We start with an antibody Fv, made of heavy (HC) and light (LC) variable domains, and its target, a PadR family transcriptional regulator from Bacillota. Every structure and every effect on binding here comes from computational prediction, with nothing measured.

The target, possibly one domain of the full protein: MQLSQFPQFEIIILHLLKQQDFSGEHIYQILNKHFQIIEGDILISLFFLQDTHLISSYSLENIVFYHIEDPGLVRYTTLKREYQNIHQSMEALFQNEKTKIQ

The starting design: VH: EVQLVESGGGLVQPGGSLRLSCAASGFTYSVRIGNWVRQAPGKGLEWVGQIRKYTTTITTHYAESVKGRFTISRDDSKNSLYLQMNSLKTEDTAVYYCARSLMRAIYFAYWGQGTTVTVSS VL: DIVMTQTPLSLSVTPGQPASISCKSSQSLEDEYGINYLNWVLQKPGQSPQRLIYEASKQFSGVPDRFSGSGSGTDFTLKISRVEAEDVGVYYCMQDLGGDTFGQGTKLEIK

Here is the predicted structure of the unmutated complex.
Amino acid sequence: MQLSQFPQFEIIILHLLKQQDFSGEHIYQILNKHFQIIEGDILISLFFLQDTHLISSYSLENIVFYHIEDPGLVRYTTLKREYQNIHQSMEALFQNEKTKIQ
Amino acid sequence: EVQLVESGGGLVQPGGSLRLSCAASGFTYSVRIGNWVRQAPGKGLEWVGQIRKYTTTITTHYAESVKGRFTISRDDSKNSLYLQMNSLKTEDTAVYYCARSLMRAIYFAYWGQGTTVTVSS
Amino acid sequence: DIVMTQTPLSLSVTPGQPASISCKSSQSLEDEYGINYLNWVLQKPGQSPQRLIYEASKQFSGVPDRFSGSGSGTDFTLKISRVEAEDVGVYYCMQDLGGDTFGQGTKLEIK
Repeated sequence: MQLSQFPQFEIIILHLLKQQDFSGEHIYQILNKHFQIIEGDILISLFFLQDTHLISSYSLENIVFYHIEDPGLVRYTTLKREYQNIHQSMEALFQNEKTKIQ
Repeated sequence: EVQLVESGGGLVQPGGSLRLSCAASGFTYSVRIGNWVRQAPGKGLEWVGQIRKYTTTITTHYAESVKGRFTISRDDSKNSLYLQMNSLKTEDTAVYYCARSLMRAIYFAYWGQGTTVTVSS
Repeated sequence: DIVMTQTPLSLSVTPGQPASISCKSSQSLEDEYGINYLNWVLQKPGQSPQRLIYEASKQFSGVPDRFSGSGSGTDFTLKISRVEAEDVGVYYCMQDLGGDTFGQGTKLEIK
């Protein structure tokens, strides 16, 4: 079993590519708007997603674009559900700690 | 090299039908968005409609002026886009262009040379 | 439908001088990712339309550097830094956020 070095980028990149194809520059600019990231980390994440056959790439006008494949759609659904479950659990824990400590 | 070739234009009487074709070549993968755009003599460009395929979903959208009369379809095995025009009116007289792209808004549109449709008595 | 409004509708320019064309949309063309779905297209006399600018400001390959696009949201501008004789034609802005709707066109002529 192969694991992503940046699992937080895996779900976000798959989410973006579920909407439409994007170039690596588009993905970098979108993520960098919300996170302080290194472009190399995005490239590593894209390589991982390609190597595991979740996405594919193609070149047009000398720009590399990415496309989500059927396994990537399945993976995204699983990751989104897991994230939502974790988020709900953490919110409950944070509320309990908030009332306990202060 | 990407090429788009429209065909099927001609002269038709009001109430008649025509079927336009747009054959695409030079793409290395399936073209996902197809548009038809028309230009009446001496007028500007007018969008007619769009067919989009992304993942497993195919959607169509039409300009109000042609809704219910025109149908866009695609044949991915032939990399072709079609416009079926029914109940033609004199106002439909135009050069019809095929414009195709991989994704809306972020990617390029390629344009054909156009095919002329004349609707007159 | 998103309505696209261009100004001016006609422009006469001395060769070597700049030109500027405005395009306004009836609603924002910017999506939740900050991408503006605005294109510029040129139709030269007797020819089919050709692509110039996508994403408001990005040039297609082969487009001369004298063409530049700017703007966001509802207000966009195409600039030609030094007009040449070959730039004659009708310029259209075009949105592809929801369908493909065109501005009225701006006819560029040489004085």

Numbering runs sequentially along each chain, rather than by an antibody scheme. Residues marked HC or LC are the binder's, and all others are the target's.

In the starting model, HC Tyr54 lies along the target from Leu17 to Asp21, where a helix gives way to a loop, and HC Arg32 forms a salt bridge with Asp21. The third heavy-chain loop, CDR-H3, covers the strand residues Tyr58, Leu60 and Phe65. LC Tyr33 rests against Leu16, Phe22 and Ile30, while LC Arg51 pairs with Glu61.

## Variant 1

HC Leu102Trp, in CDR-H3, is predicted to be neutral. The indole keeps leucine's contacts with Tyr58 and Leu60 and adds a hydrogen bond to Tyr58. However, HC Ile106 and LC Ile35 lose touch with Phe22, which may cancel the gain. We keep the starting design.

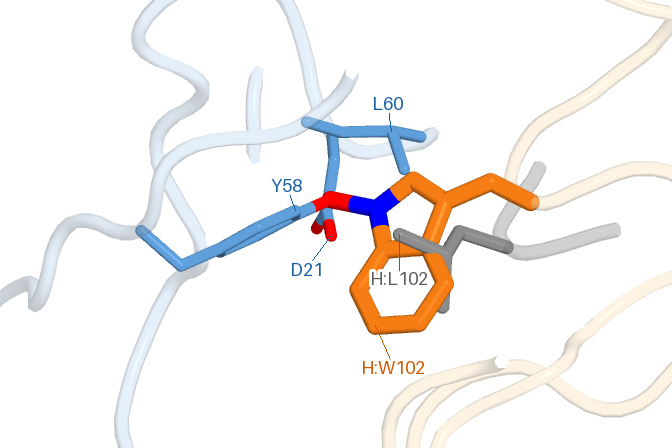
HC Leu102Trp is shown with the old side chain in gray, the new one in orange, and target Asp21, Tyr58 and Leu60 in blue. In every panel, a dashed line is a polar contact in that particular model; the text counts only contacts that most of the models share.

## Variant 2

With HC Met103Thr, predicted affinity rises. Methionine simply leans on Asp21, whereas threonine hydrogen-bonds to its backbone and touches Phe65. Nearby, HC Ile106 trades Phe22 and His26 for Leu60 and Glu61, so the shorter side chain may let CDR-H3 settle differently. This becomes the running best.

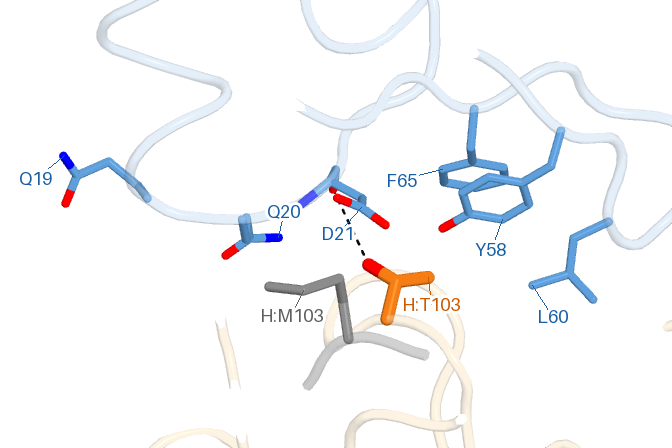
HC Met103Thr appears with target Asp21, Tyr58, Leu60 and Phe65.

## Variant 3

HC Leu102Met with LC Phe60Gln is predicted to bind worse. Methionine preserves the contacts with Tyr58 and Leu60, and glutamine, in CDR-L2, replaces ring packing against Glu61 with a hydrogen bond. Among the losses elsewhere is the bond from LC Tyr37 to Gln20. We cannot separate the replacements, and neither is kept.

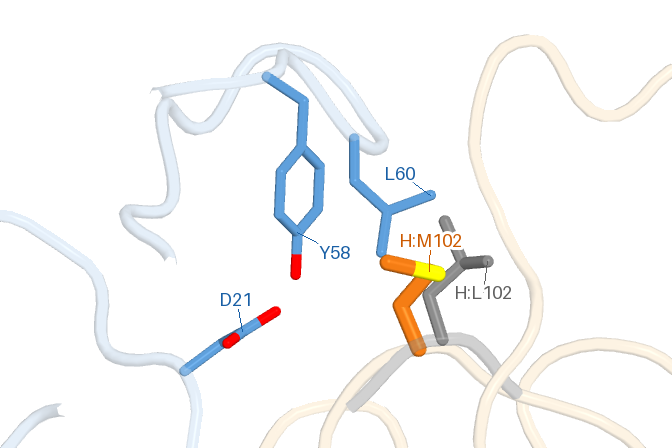
HC Leu102Met is drawn beside target Asp21, Tyr58 and Leu60.

## Variant 4

Pairing HC Leu102Ile with LC Gly34Leu leaves predicted binding about the same. Isoleucine meets Tyr58 and Leu60 as leucine does. The new CDR-L1 leucine lies against Lys33, which glycine only grazes, but the backbone of LC Tyr33 loses its hydrogen bond to that lysine. It looks like an even trade, and the running best stands.

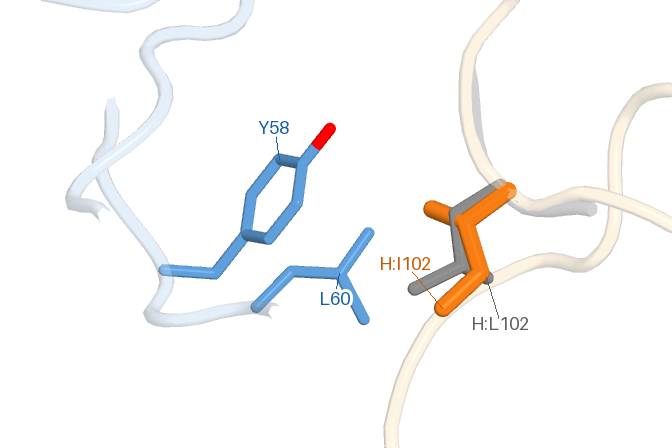
HC Leu102Ile is shown with target Tyr58 and Leu60.

## Variant 5

For HC Arg104Glu with LC Phe60Arg, the predicted effect is negative. The glutamate makes fuller contact with Gln20, and the new arginine turns packing against Glu61 into a salt bridge. Yet LC Tyr37 loses its hydrogen bond to Gln20, and the LC Ser61 backbone loses its bond to Glu61. A new salt bridge does not guarantee a net gain, and we drop the pair.

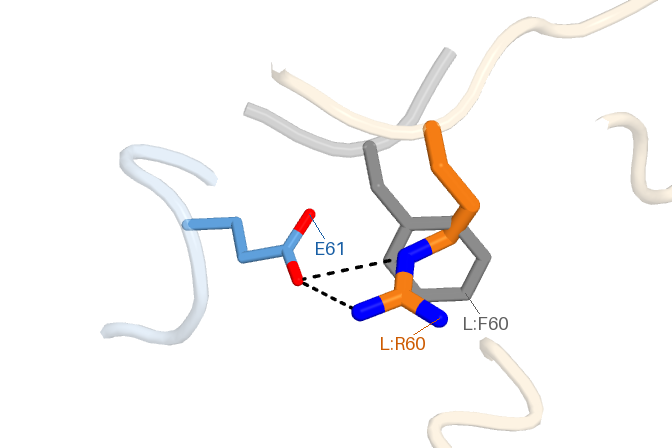
LC Phe60Arg appears beside target Glu61.

## Variant 6

HC Thr55His/Thr103Val/Ile106Met is predicted to be beneficial. In CDR-H2, threonine reaches only Leu73, while histidine also meets His67 and Ile68 and hydrogen-bonds to the Ile68 backbone. Valine gives up the bond to Asp21 but spreads across Tyr58, Leu60 and Phe65, a natural setting for a nonpolar side chain. Methionine keeps isoleucine's partners. Broader packing plausibly explains the gain, though no single replacement can claim it. All three enter the running best.

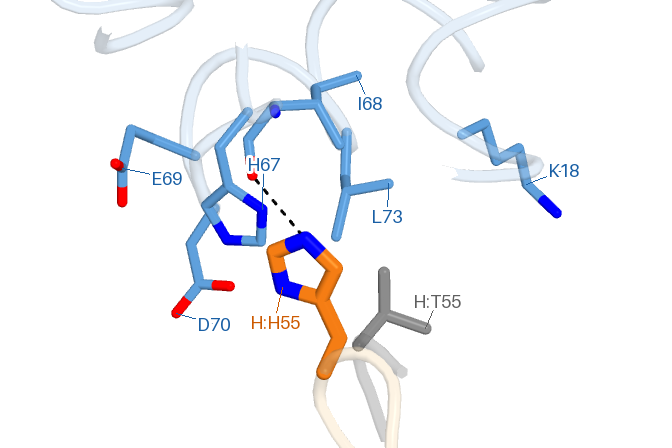
HC Thr55His is drawn with target residues including His67, Ile68 and Leu73.

## Variant 7

With HC Tyr54Arg/Arg104Leu and LC Ile35Thr, predicted affinity falls sharply. The model finds no reliable placement for the binder, so there are no new contacts to read. Beforehand, HC Tyr54 bonds to Asp21 and the Leu17 backbone and covers the residues between, while the other two positions contribute little contact. Losing the tyrosine is therefore the likeliest cause. Nothing is carried forward.

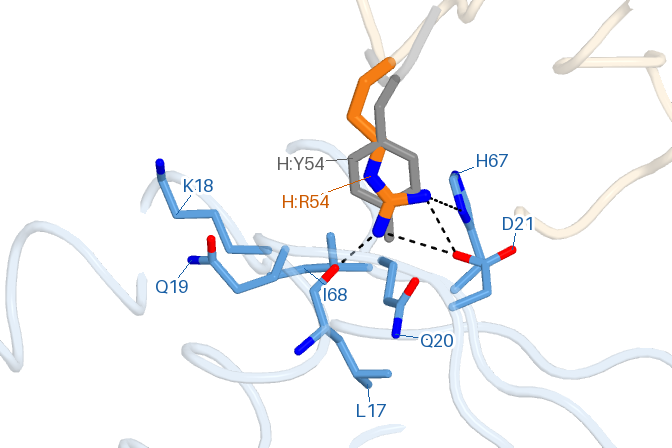
HC Tyr54Arg is shown with target Leu17 through Asp21, His67 and Ile68.

## Variant 8

HC Arg52Ile/Thr57Asp, in CDR-H2, is predicted to be neutral. Isoleucine forfeits arginine's hydrogen bond to the Gln19 backbone, and HC position 57 has no lasting contact before or after. That bond appears dispensable, and the running best is unchanged.

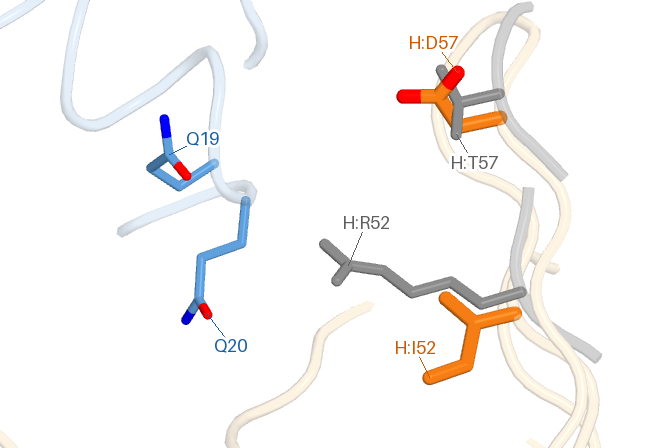
HC Arg52Ile/Thr57Asp appears with target Gln19 and Gln20.

## Variant 9

HC Arg104His alone makes predicted binding weaker. Both side chains rest against Gln20, so the contacts do not explain the difference. Arginine's reach or positive charge may matter, and we retain it.

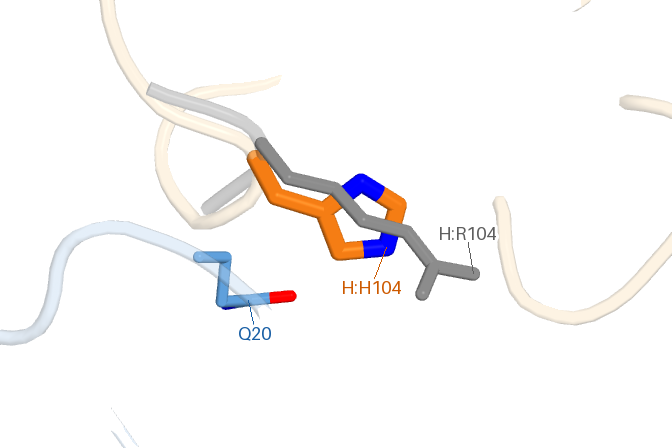
HC Arg104His is drawn next to target Gln20.

## Variant 10

LC Tyr33Phe/Tyr54Ile/Ser61Ile is predicted to bind far worse. Phenylalanine preserves the contacts with Leu16, Phe22 and Ile30, and framework position LC 54 loses only a glancing touch on Ile63. At LC 61, isoleucine lies against Glu61 and Asn62 but loses serine's hydrogen bonding to Glu61. Putting hydrocarbon against a carboxylate may be costly, although heavy-chain contacts with Tyr58, Gln20 and Phe65 also disappear. We discard the set.

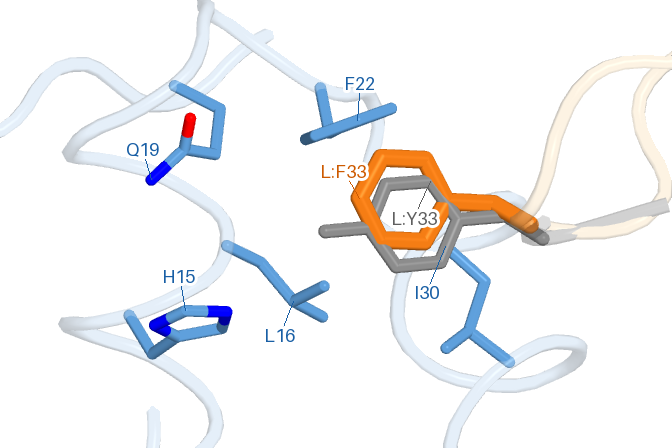
LC Tyr33Phe is shown among target His15, Leu16, Gln19, Phe22 and Ile30.

## Variant 11

HC Tyr54Ile/Met106Asn is predicted to be strongly deleterious. No trustworthy bound arrangement emerges. Isoleucine lacks tyrosine's ring and hydroxyl, and asparagine is a short, polar substitute for a methionine lying against Leu60, Glu61 and Phe65. Both variants that remove HC Tyr54 fare this way, which implicates it without isolating it. The running best stays.

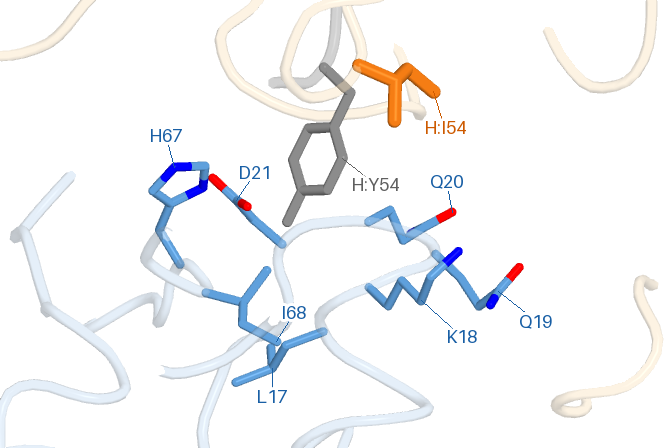
HC Tyr54Ile appears with target Leu17 through Asp21, His67 and Ile68.

## Variant 12

With HC Tyr29Arg/Arg52Lys/Leu102Tyr, predicted affinity hardly moves. Arginine takes over the CDR-H1 contact with Tyr58, and the new tyrosine takes over leucine's contact with Leu60. Lysine lets go of the Gln19 backbone. These positions seem tolerant, but none of the replacements is adopted.

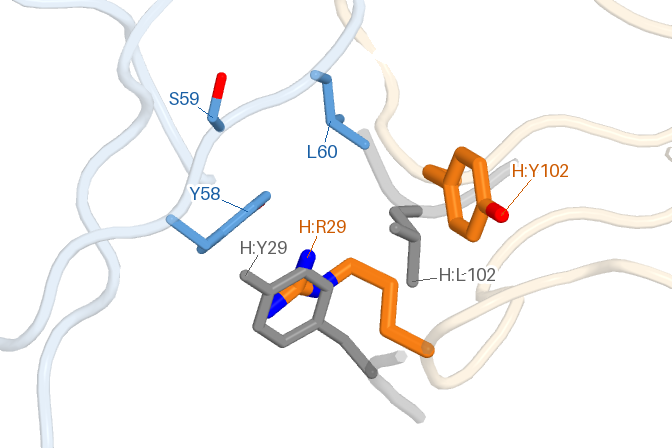
HC Tyr29Arg/Leu102Tyr is drawn with target Tyr58, Ser59 and Leu60.

## Variant 13

The predicted effect of HC Leu102Asp is negative. Aspartate touches Tyr58 instead of Leu60, and HC Arg52 loses its bond to Gln19. Since variants with tryptophan, isoleucine or tyrosine here are neutral, the likely trouble is a charge against a largely nonpolar surface. Leucine stays.

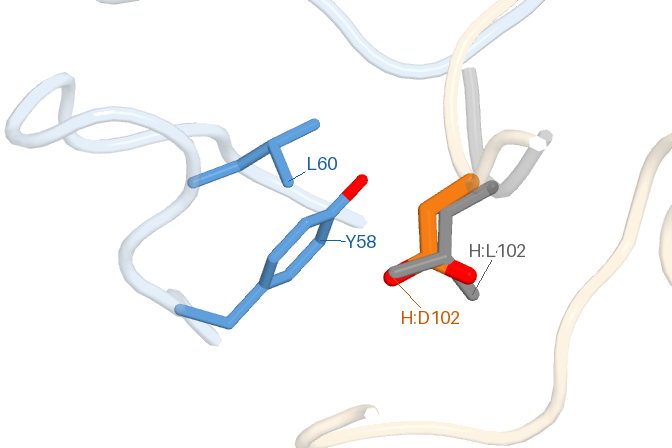
HC Leu102Asp is shown beside target Tyr58 and Leu60.

## Variant 14

HC Tyr29Met/Arg52Thr with LC Lys58Asn is predicted to bind about as well as the running best. Methionine maintains the contact with Tyr58, threonine drops the bond to Gln19, and asparagine loses a faint contact with His26. Again HC Arg52 looks replaceable, but we carry nothing forward.

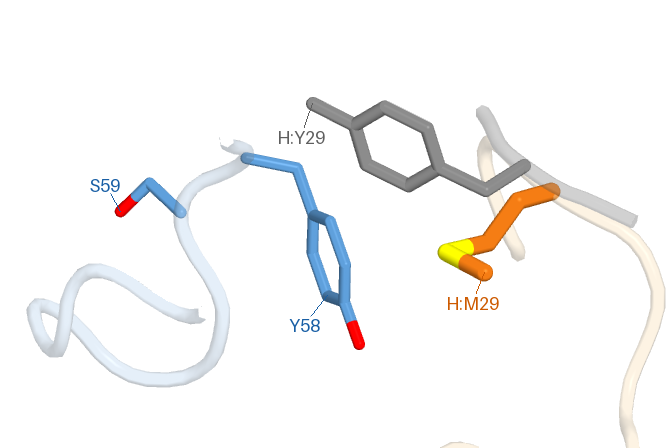
HC Tyr29Met appears with target Tyr58 and Ser59.

## Variant 15

With HC Ile33Tyr and LC Phe60Tyr, predicted binding is stronger. The contacts offer little explanation. The heavy-chain tyrosine just brushes Gln20, where isoleucine has no stable contact, and the light-chain tyrosine loses phenylalanine's marginal touch on Glu61. HC Leu102 shifts from Leu60 to Tyr58, so an indirect effect on loop position is possible. Both replacements join the running best.

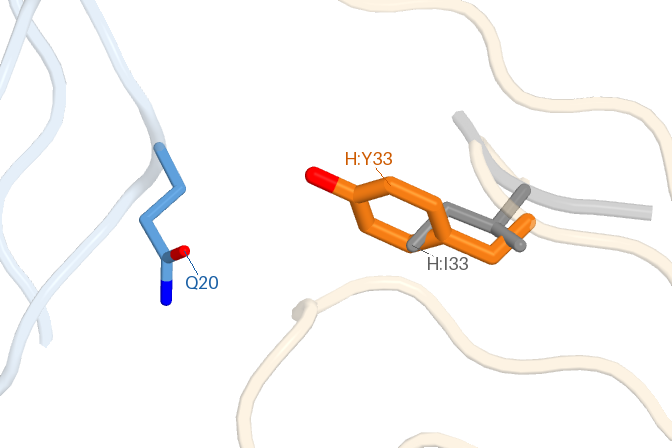
HC Ile33Tyr is drawn near target Gln20.

## Variant 16

HC Arg32Lys/Phe108Met is predicted to be deleterious. Lysine keeps the salt bridge with Asp21 but loses arginine's hydrogen bonds to Tyr58 and His67, suggesting that charge alone cannot stand in for the branched guanidinium group. HC position 108 has no persistent target contact either way, though it could affect loop support. We keep neither.

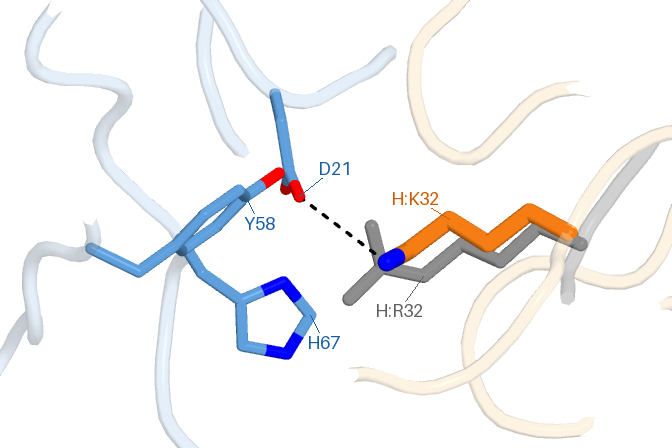
HC Arg32Lys is shown with target Asp21, Tyr58 and His67.

## Variant 17

HC Tyr29Arg with LC Asp96Ser is predicted to bind better. Arginine holds the contact with Tyr58 and adds a hydrogen bond to Ser56, while LC position 96, in CDR-L3, has no lasting contact before or after. Elsewhere, HC Arg104 gains a hydrogen bond to Gln20, and HC Tyr110 settles against Leu60 and Glu61. HC Tyr29Arg also appears in the neutral variant 12, so its partner or the surrounding sequence may matter. Both replacements are kept.

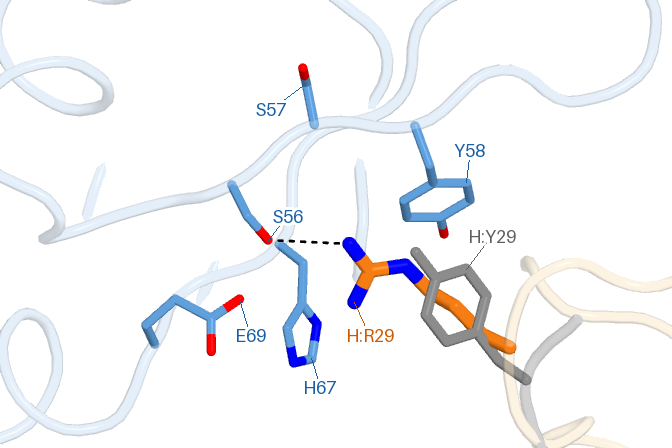
HC Tyr29Arg appears with target residues including Ser56, Tyr58 and His67.

## The resulting design

Variant 17 is the overall best and is predicted to bind far better than the start, with a confidently modelled interface. It carries HC Tyr29Arg/Ile33Tyr/Thr55His/Met103Val/Ile106Met and LC Phe60Tyr/Asp96Ser.

Its sequence: VH: EVQLVESGGGLVQPGGSLRLSCAASGFTRSVRYGNWVRQAPGKGLEWVGQIRKYHTTITTHYAESVKGRFTISRDDSKNSLYLQMNSLKTEDTAVYYCARSLVRAMYFAYWGQGTTVTVSS VL: DIVMTQTPLSLSVTPGQPASISCKSSQSLEDEYGINYLNWVLQKPGQSPQRLIYEASKQYSGVPDRFSGSGSGTDFTLKISRVEAEDVGVYYCMQSLGGDTFGQGTKLEIK

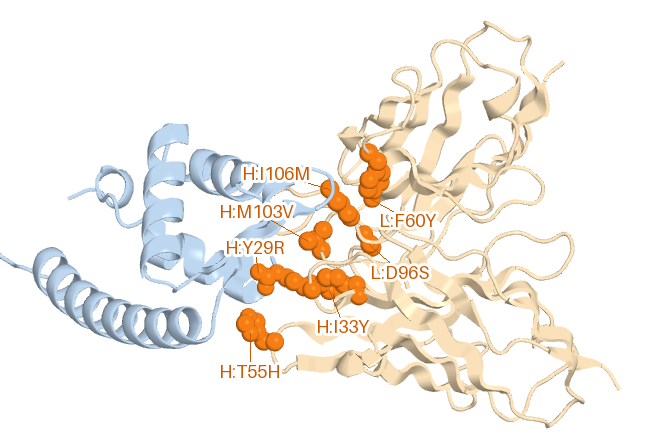
The whole final complex shows the target in pale blue and the binder in pale orange, with side chains that differ from the start as orange spheres.

So what does this target want? Around Gln20 and Asp21, the predictions favor side chains that combine reach with hydrogen bonding: tyrosine at HC 54 and arginines at HC 32 and HC 104. Over Tyr58, Leu60 and Phe65, they favor a compact residue such as valine at HC 103, with largely nonpolar side chains at HC 102 and HC 106. Histidine at HC 55 and arginine at HC 29 extend the interface, though their support comes from combined replacements, as does that for HC Tyr33, LC Tyr60 and LC Ser96. The favored light chain keeps an aromatic ring at LC 33 against Leu16, Phe22 and Ile30, and polar partners for Glu61.

HC 52 has room to vary. The predictions argue against aspartate at HC 102 and histidine at HC 104 and, less directly, against removing HC Tyr54, putting lysine at HC 32, or making LC 61 hydrophobic.